# Reviewing a minibinder for a bacterial pyrophosphokinase

The binder covered a patch on bacterial 2-amino-4-hydroxy-6-hydroxymethyldihydropteridine pyrophosphokinase formed mainly by two helices and the loops that follow them. Alanine, leucine and methionine side chains lay there among charged residues and exposed backbone.

Target sequence: MTSAALAFGSNLGDSAGMIGRAIEALDAMTGVSVTARSSLYATPPWGVEDQPDFVNACALVETGLAPLELLIACKDLEAALGRMPGERWGPRFIDIDVLWMDGVSVESERLTLPHPRMTERAFVLVPLTEIAPELIVGGRAVADWVSSVEAGGIRKLTD

Starting minibinder, 65 residues: NVLKEYKKLKKLSKKINPFYIKLAYFYLRQYIRGKKAGIEQEKKAEKAFYKTKKEALEDKKKREQ

This is the structural model for those sequences.
Amino acid sequence: MTSAALAFGSNLGDSAGMIGRAIEALDAMTGVSVTARSSLYATPPWGVEDQPDFVNACALVETGLAPLELLIACKDLEAALGRMPGERWGPRFIDIDVLWMDGVSVESERLTLPHPRMTERAFVLVPLTEIAPELIVGGRAVADWVSSVEAGGIRKLTD
Amino acid sequence: NVLKEYKKLKKLSKKINPFYIKLAYFYLRQYIRGKKAGIEQEKKAEKAFYKTKKEALEDKKKREQ
Repeated sequence: MTSAALAFGSNLGDSAGMIGRAIEALDAMTGVSVTARSSLYATPPWGVEDQPDFVNACALVETGLAPLELLIACKDLEAALGRMPGERWGPRFIDIDVLWMDGVSVESERLTLPHPRMTERAFVLVPLTEIAPELIVGGRAVADWVSSVEAGGIRKLTD
Repeated sequence: NVLKEYKKLKKLSKKINPFYIKLAYFYLRQYIRGKKAGIEQEKKAEKAFYKTKKEALEDKKKREQ
């Protein structure tokens, strides 16, 4: 069993509900158990283009799946939860990324671990710091990385 | 059993939001994989399948009002 960190994002429809369903579905996967989940965090839209708020979260899992198997499982779940081509009305979107796996360093066409952009993304670092502040990426703890990025506008959602 | 119940749900697919059909199918696949791996590993998928089925049928009733 290996520890892994995952990131979730949604900005269409019931984004909070979608992330909740994604985490429940991961925990129901053969060979995967969710061991921690962050709060949900929202970022308001910025810039010249109107977009819905993004909702983000992170989770830790224990898994017996190999790195590529975990990626494939996450992509299968994205397809199961998301809107299929040709489906009628109702915005649905979920993005599930594999951020990190303990003791794994991979750089391939399909998968790079640790995720190459995670240390630059406040919407990853903020929720990840909540559940894994001491996790080491690039020689530094997640809690140290989060102090180095602009996190203005990210807010924790409460039930 | 989970497969039999999925087939029943699929027969109602024109009356059910396809989101629930897809999610129920995902949990059926995990149930089958969990059975192959061991009895305790399929329990979470079975529970999630039946929760999904319940939500699907409740949604169908609301839309038929």

Every structure and outcome here reflects a computational prediction of the interface, with nothing measured in a laboratory.

At the start, binder helix 2 placed F19 against target R21, L81 and R92, and F26 against target A25, M29, L77 and A80. On binder helix 3, K44, K51 and E55 formed salt bridges with target D27, E24 and R21, respectively. All mutations were in the binder.

## Y to F at position 20, L to I at position 23

With these mutations, predicted binding was far down against the starting design. In helix 2, binder I23 settled against target L81, which the leucine had only grazed, while position 20 stayed marginal. Binder Q30 lost its backbone hydrogen bond to target T30. These small shifts did not explain so large a drop.

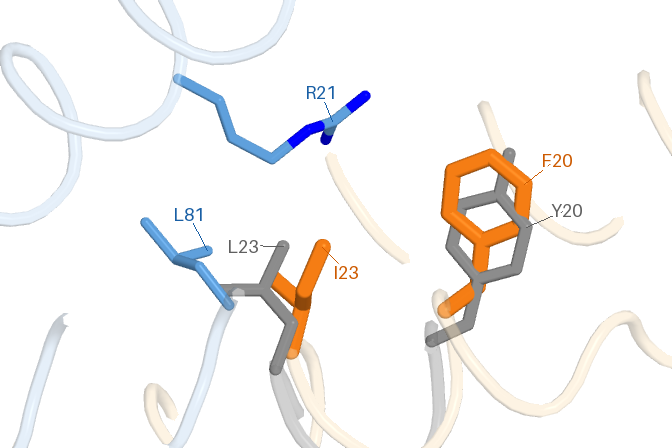
L to I at position 23 and Y to F at position 20 near target R21 and L81, with old side chains gray, new ones orange and target residues blue. Each close-up shows one of several predicted models, with close polar atoms joined by dashes; the text follows the consensus of the predictions, so the two can differ.

## K to R at position 22, Q to L at position 30, G to A at position 34

The advantage in predicted binding went to the starting design. Binder R22 kept the lysine's salt bridge to target E87, and binder L30 lay against target A28 and M29. However, binder positions 30 and 34 both lost their hydrogen bonds to target T30, which may have loosened that end of helix 2.

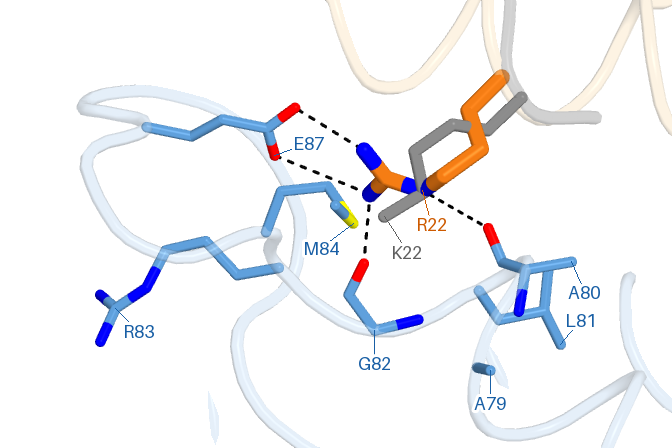
K to R at position 22, beside target G82, M84 and E87.

## K to R at position 22, A to L at position 48

Following these mutations, the complex was predicted to be more stable, and the mutant became the best design so far. Binder R22 hydrogen-bonded to the backbone of target A79, A80 and G82, where lysine had bonded only to G82. In helix 3, binder L48 reached target E24, whereas alanine had only brushed target A28. Arginine's extra hydrogen-bond donors and leucine's greater reach could each have helped.

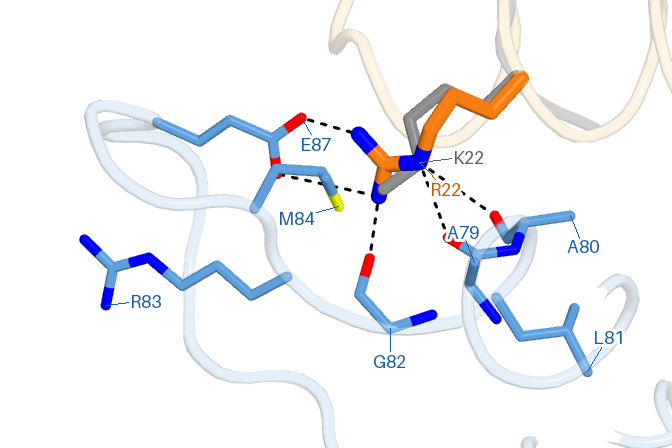
K to R at position 22, with target A79, A80, G82 and E87.

## I to T at position 39, K to R at position 51

Predicted binding was up against the best design so far, and both mutations were carried forward. Binder T39, in a loop, remained at the fringe of target T30. Binder R51 kept the salt bridge to target E24 but approached the like charge of target R21, and binder Q30 lost its hydrogen bonds to target T30. The contacts offered no clear reason for the gain.

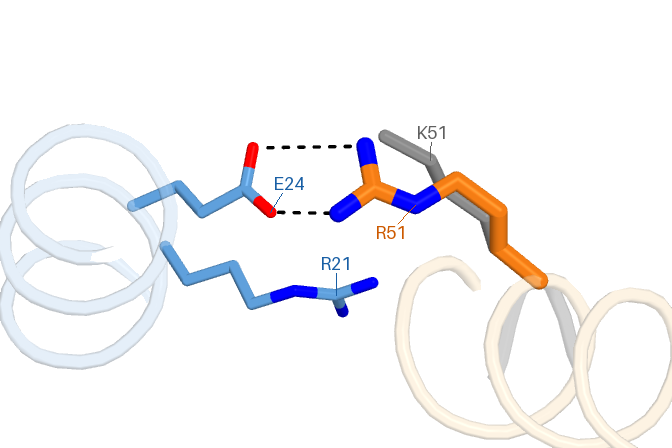
K to R at position 51, near target R21 and E24.

## F to S at position 19, K to E at position 35

The best design so far held a large advantage in predicted binding. Binder F19 had rested on target R21 and L81, and the small, polar serine gave up that packing. Binder E55 also lost its salt bridge to target R21. Position 35 had no steady contact before or after, making the missing ring the likelier cause.

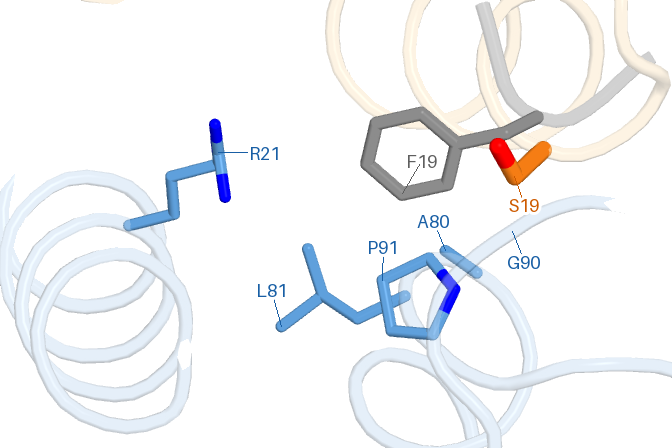
F to S at position 19, among target R21, A80 and L81.

## Q to M at position 41, A to M at position 45, R to Q at position 63

After these helix 3 mutations, the modelled complex was far less stable, and the binder could not be placed reliably. Binder Q41 had hydrogen-bonded to the backbone of target D27 and V32, a role methionine is poorly suited to. Binder A45 had sat near target A28, where added bulk may not have fitted. Binder R63 had made no lasting contact.

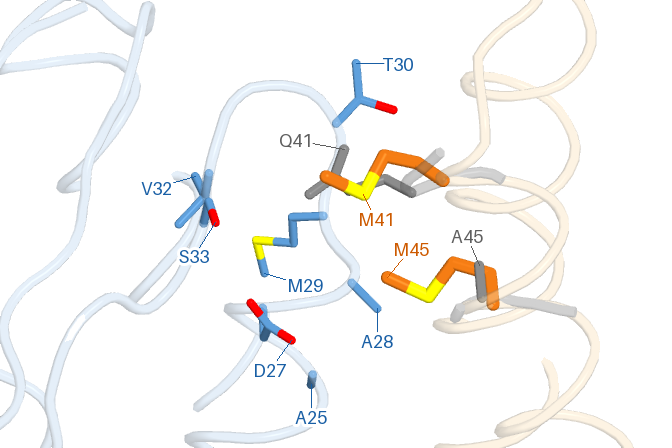
Q to M at position 41 and A to M at position 45, near target D27, A28 and V32.

## L to W at position 23, Q to I at position 41

Computed binding fell far below that of the best design so far. Binder W23 made fuller contact with target R21 and L81. Binder I41 still lay against target A28, M29 and T30, but lacked the amide that had bonded to the target backbone. Binder G34 also lost its hydrogen bond to target T30. The added packing apparently could not offset these losses.

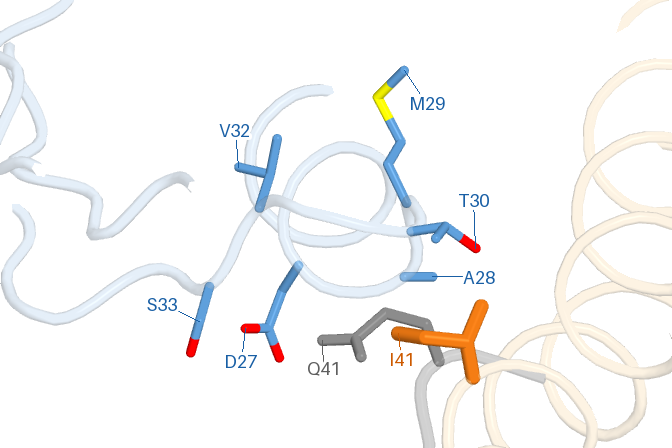
Q to I at position 41, beside target D27, T30 and V32.

## F to V at position 26, R to F at position 63

Predicted binding favored the best design so far. Binder F26 had spanned target A25, M29, L77 and A80, while the shorter valine only skimmed the last two. Binder F63 gained a contact with target W89, but that probably did not make up for the underfilled hydrophobic patch.

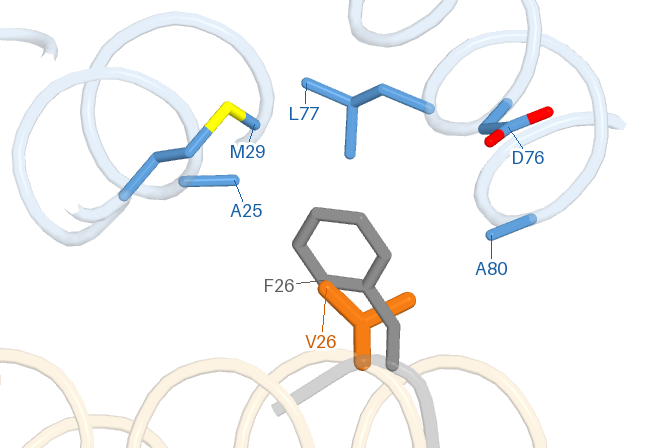
F to V at position 26, facing target A25, M29, L77 and A80.

## R to K at position 33, L to A at position 48

Following these mutations, the complex was computed to be less stable. Binder position 33 only grazed target T30 with either side chain. Returning position 48 to alanine removed its packing against target E24, suggesting that leucine had contributed to the earlier gain.

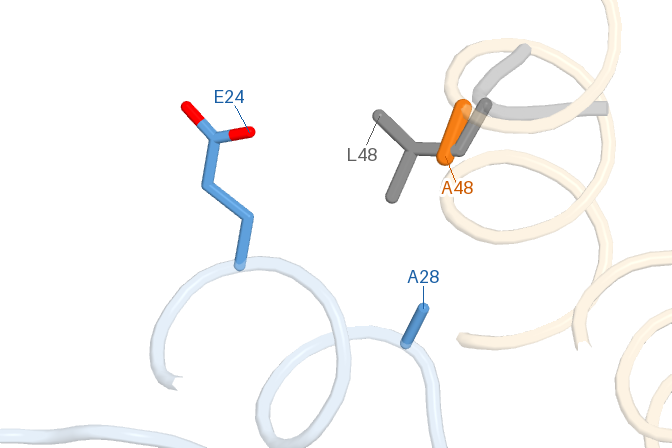
L to A at position 48, near target E24 and A28.

## F to P at position 19, K to Y at position 44

Predicted binding was sharply down against the best design so far. Binder P19 lost the ring's contacts with target R21 and L81. Binder Y44 still touched target D27 and A28, but the neutral side chain could not keep the salt bridge to D27. Either loss could have mattered.

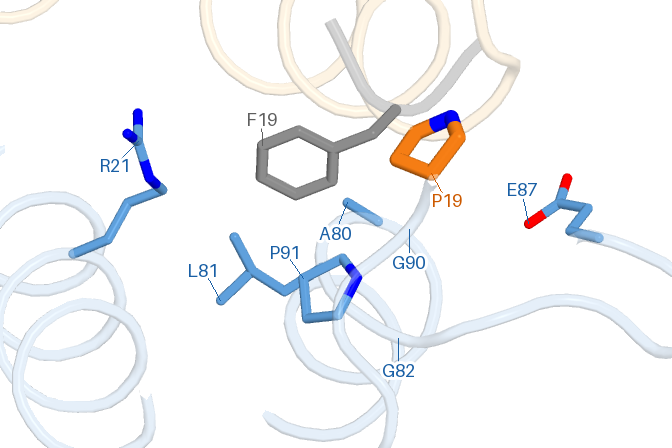
F to P at position 19, with target R21, A80, L81 and G82.

## F to S at position 19, R to K at position 51

The advantage in modelled binding stayed with the best design so far. This time binder S19 hydrogen-bonded to target R92, though it again lost contact with target R21 and L81. Binder K51 retained the salt bridge to target E24 and no longer crowded target R21. Losing the phenylalanine again seemed the main cost.

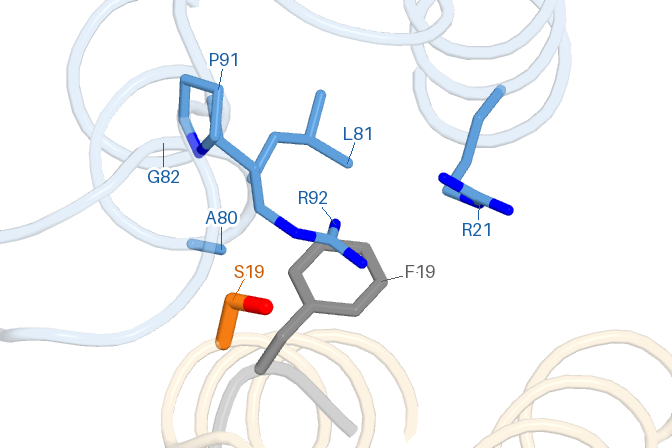
F to S at position 19, near target R21, L81 and R92.

## N to A at position 17, E to D at position 55

With these mutations, the predicted complex was less stable. Binder N17, in a loop, had leaned on target W89, and alanine lost that contact. Binder D55 kept the negative charge but not the salt bridge to target R21, probably because aspartate is one carbon shorter than glutamate.

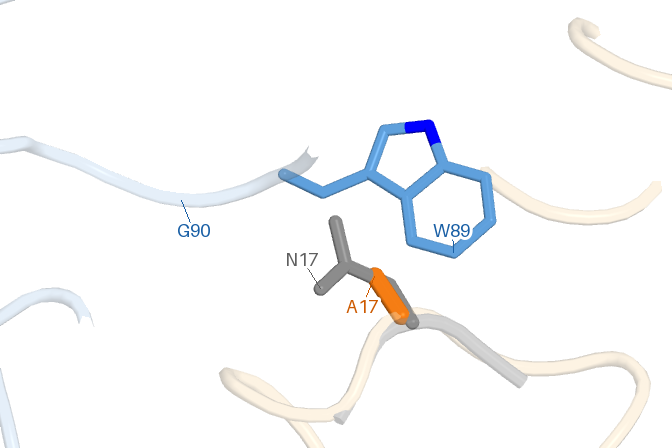
N to A at position 17, beside target W89 and G90.

## P to Y at position 18, L to K at position 48

Expected binding dropped far below that of the best design so far, and no dependable bound arrangement emerged. Binder P18 had contacted target E87 from the start of helix 2, where proline is often well suited, and binder L48 had contacted target E24. Lysine could in principle pair with that glutamate, but neither mutation's effect could be traced.

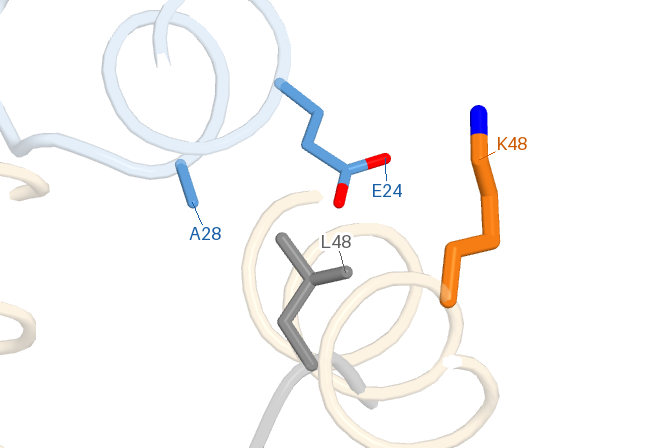
L to K at position 48, laid onto the earlier design's pose near target E24 and A28.

## F to W at position 19, R to H at position 22, R to L at position 51

The best design so far led by a wide margin in predicted binding, and the mutant's placement was uncertain. Binder R22 and R51 had formed salt bridges with target E87 and E24, which a mostly neutral histidine and a leucine were unlikely to preserve. Tryptophan may also have been too large for the space beside target R21 and L81.

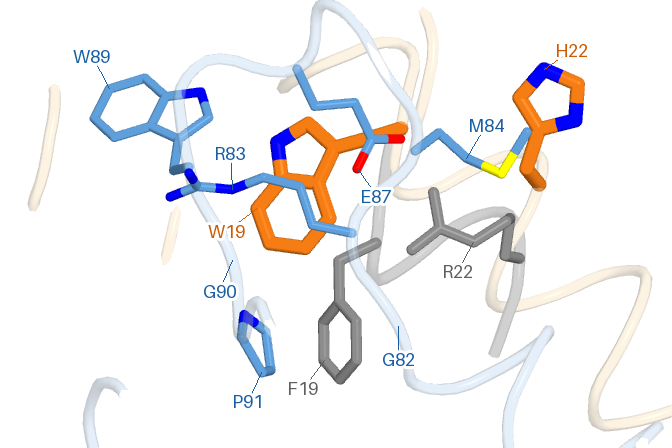
F to W at position 19 and R to H at position 22, laid onto the earlier design's pose near target G82, M84 and E87.

## L to G at position 23, Q to F at position 30

Following these mutations, the complex was predicted to be far less stable, with no trustworthy binding geometry. Binder L23 had only brushed target R21 and L81, but glycine could have weakened helix 2 itself. A rigid ring may also have fitted poorly where binder Q30 had met target M29.

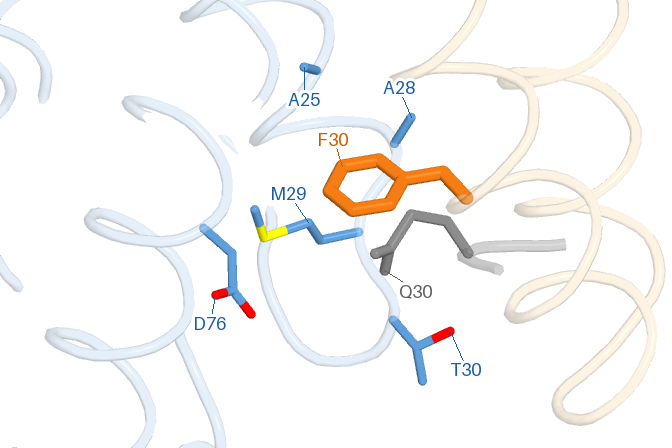
Q to F at position 30, near target A28, M29 and T30.

## Q to L at position 30, E to P at position 40, K to R at position 62

Predicted binding was up against the best design so far, and all three mutations were kept. Binder L30 covered target A28 as well as M29, a nonpolar surface suited to leucine. Binder positions 40 and 62 stayed out of steady contact, but binder T39 gained a hydrogen bond to target T30, perhaps because the neighboring proline shaped the loop.

Leucine at position 30 had earlier appeared in a losing mutant. This time binder G34 was retained, and Q30 had already lost its hydrogen bonds to target T30, so the exchange may have cost less.

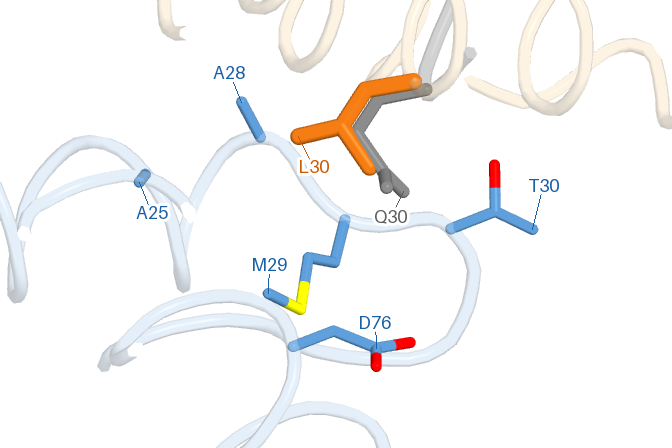
Q to L at position 30, beside target A28, M29 and T30.

## P to F at position 18, F to E at position 26

The advantage in computed binding went heavily to the best design so far, and the mutant had no well-defined pose. Binder F26 had lain against target M29, D76, L77 and A80, so glutamate probably put a charge on a largely nonpolar patch beside another acid. Binder P18 had only grazed target E87, although replacing it may have contributed.

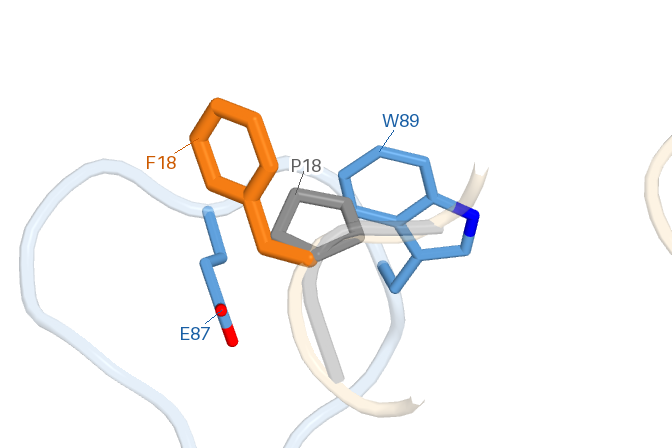
P to F at position 18, laid onto the earlier design's pose near target E87 and W89.

## F to M at position 19, G to S at position 34

After these mutations, the modelled complex was far less stable. Binder M19 preserved contact with target R21 and L81 and added R92. However, binder S34 lost the glycine's backbone hydrogen bond to target T30, and binder T39 lost its bond to the same residue. A side chain at position 34 may have hindered close approach, though methionine could also have been a poor substitute for the ring.

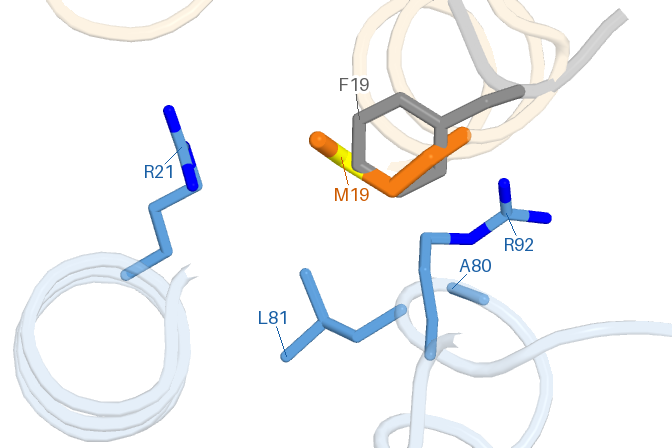
F to M at position 19, among target R21, L81 and R92.

## The overall best design

The best design carried K to R at position 22, Q to L at position 30, I to T at position 39, E to P at position 40, A to L at position 48, K to R at position 51 and K to R at position 62. Its predicted binding was far better than the starting design's, and its interface was modelled with confidence.

Final sequence: NVLKEYKKLKKLSKKINPFYIRLAYFYLRLYIRGKKAGTPQEKKAEKLFYRTKKEALEDKKRREQ

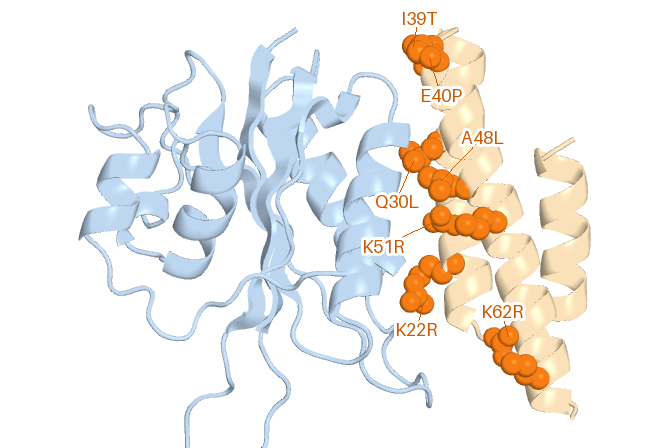
The whole final complex, with the target pale blue, the binder pale orange and side chains that differ from the start as orange spheres.

## What this target wants from a binder

Every mutant combined mutations, so preferences at single positions remain inferences. The predictions favored a hydrophobic face on binder helix 2: phenylalanine at 19 against target R21 and L81, phenylalanine at 26 against target M29, L77 and A80, and leucine at 30 over target A28 and M29. On helix 3, they favored leucine at 48, long enough to reach target E24.

Around that face, they favored polar groups with the right reach. Binder R22 engaged target E87 and the backbone around target G82. Binder G34 and T39 hydrogen-bonded to target T30, and binder Q41 to the backbone of target V32. Binder K44, R51 and E55 complemented target D27, E24 and R21.

The predictions disfavored mutants that replaced binder F19 or P18, made position 26 smaller or charged, added a side chain at 34, exchanged the amide at 41 for a hydrophobic group, or gave up the salt bridges at 22, 44, 51 or 55.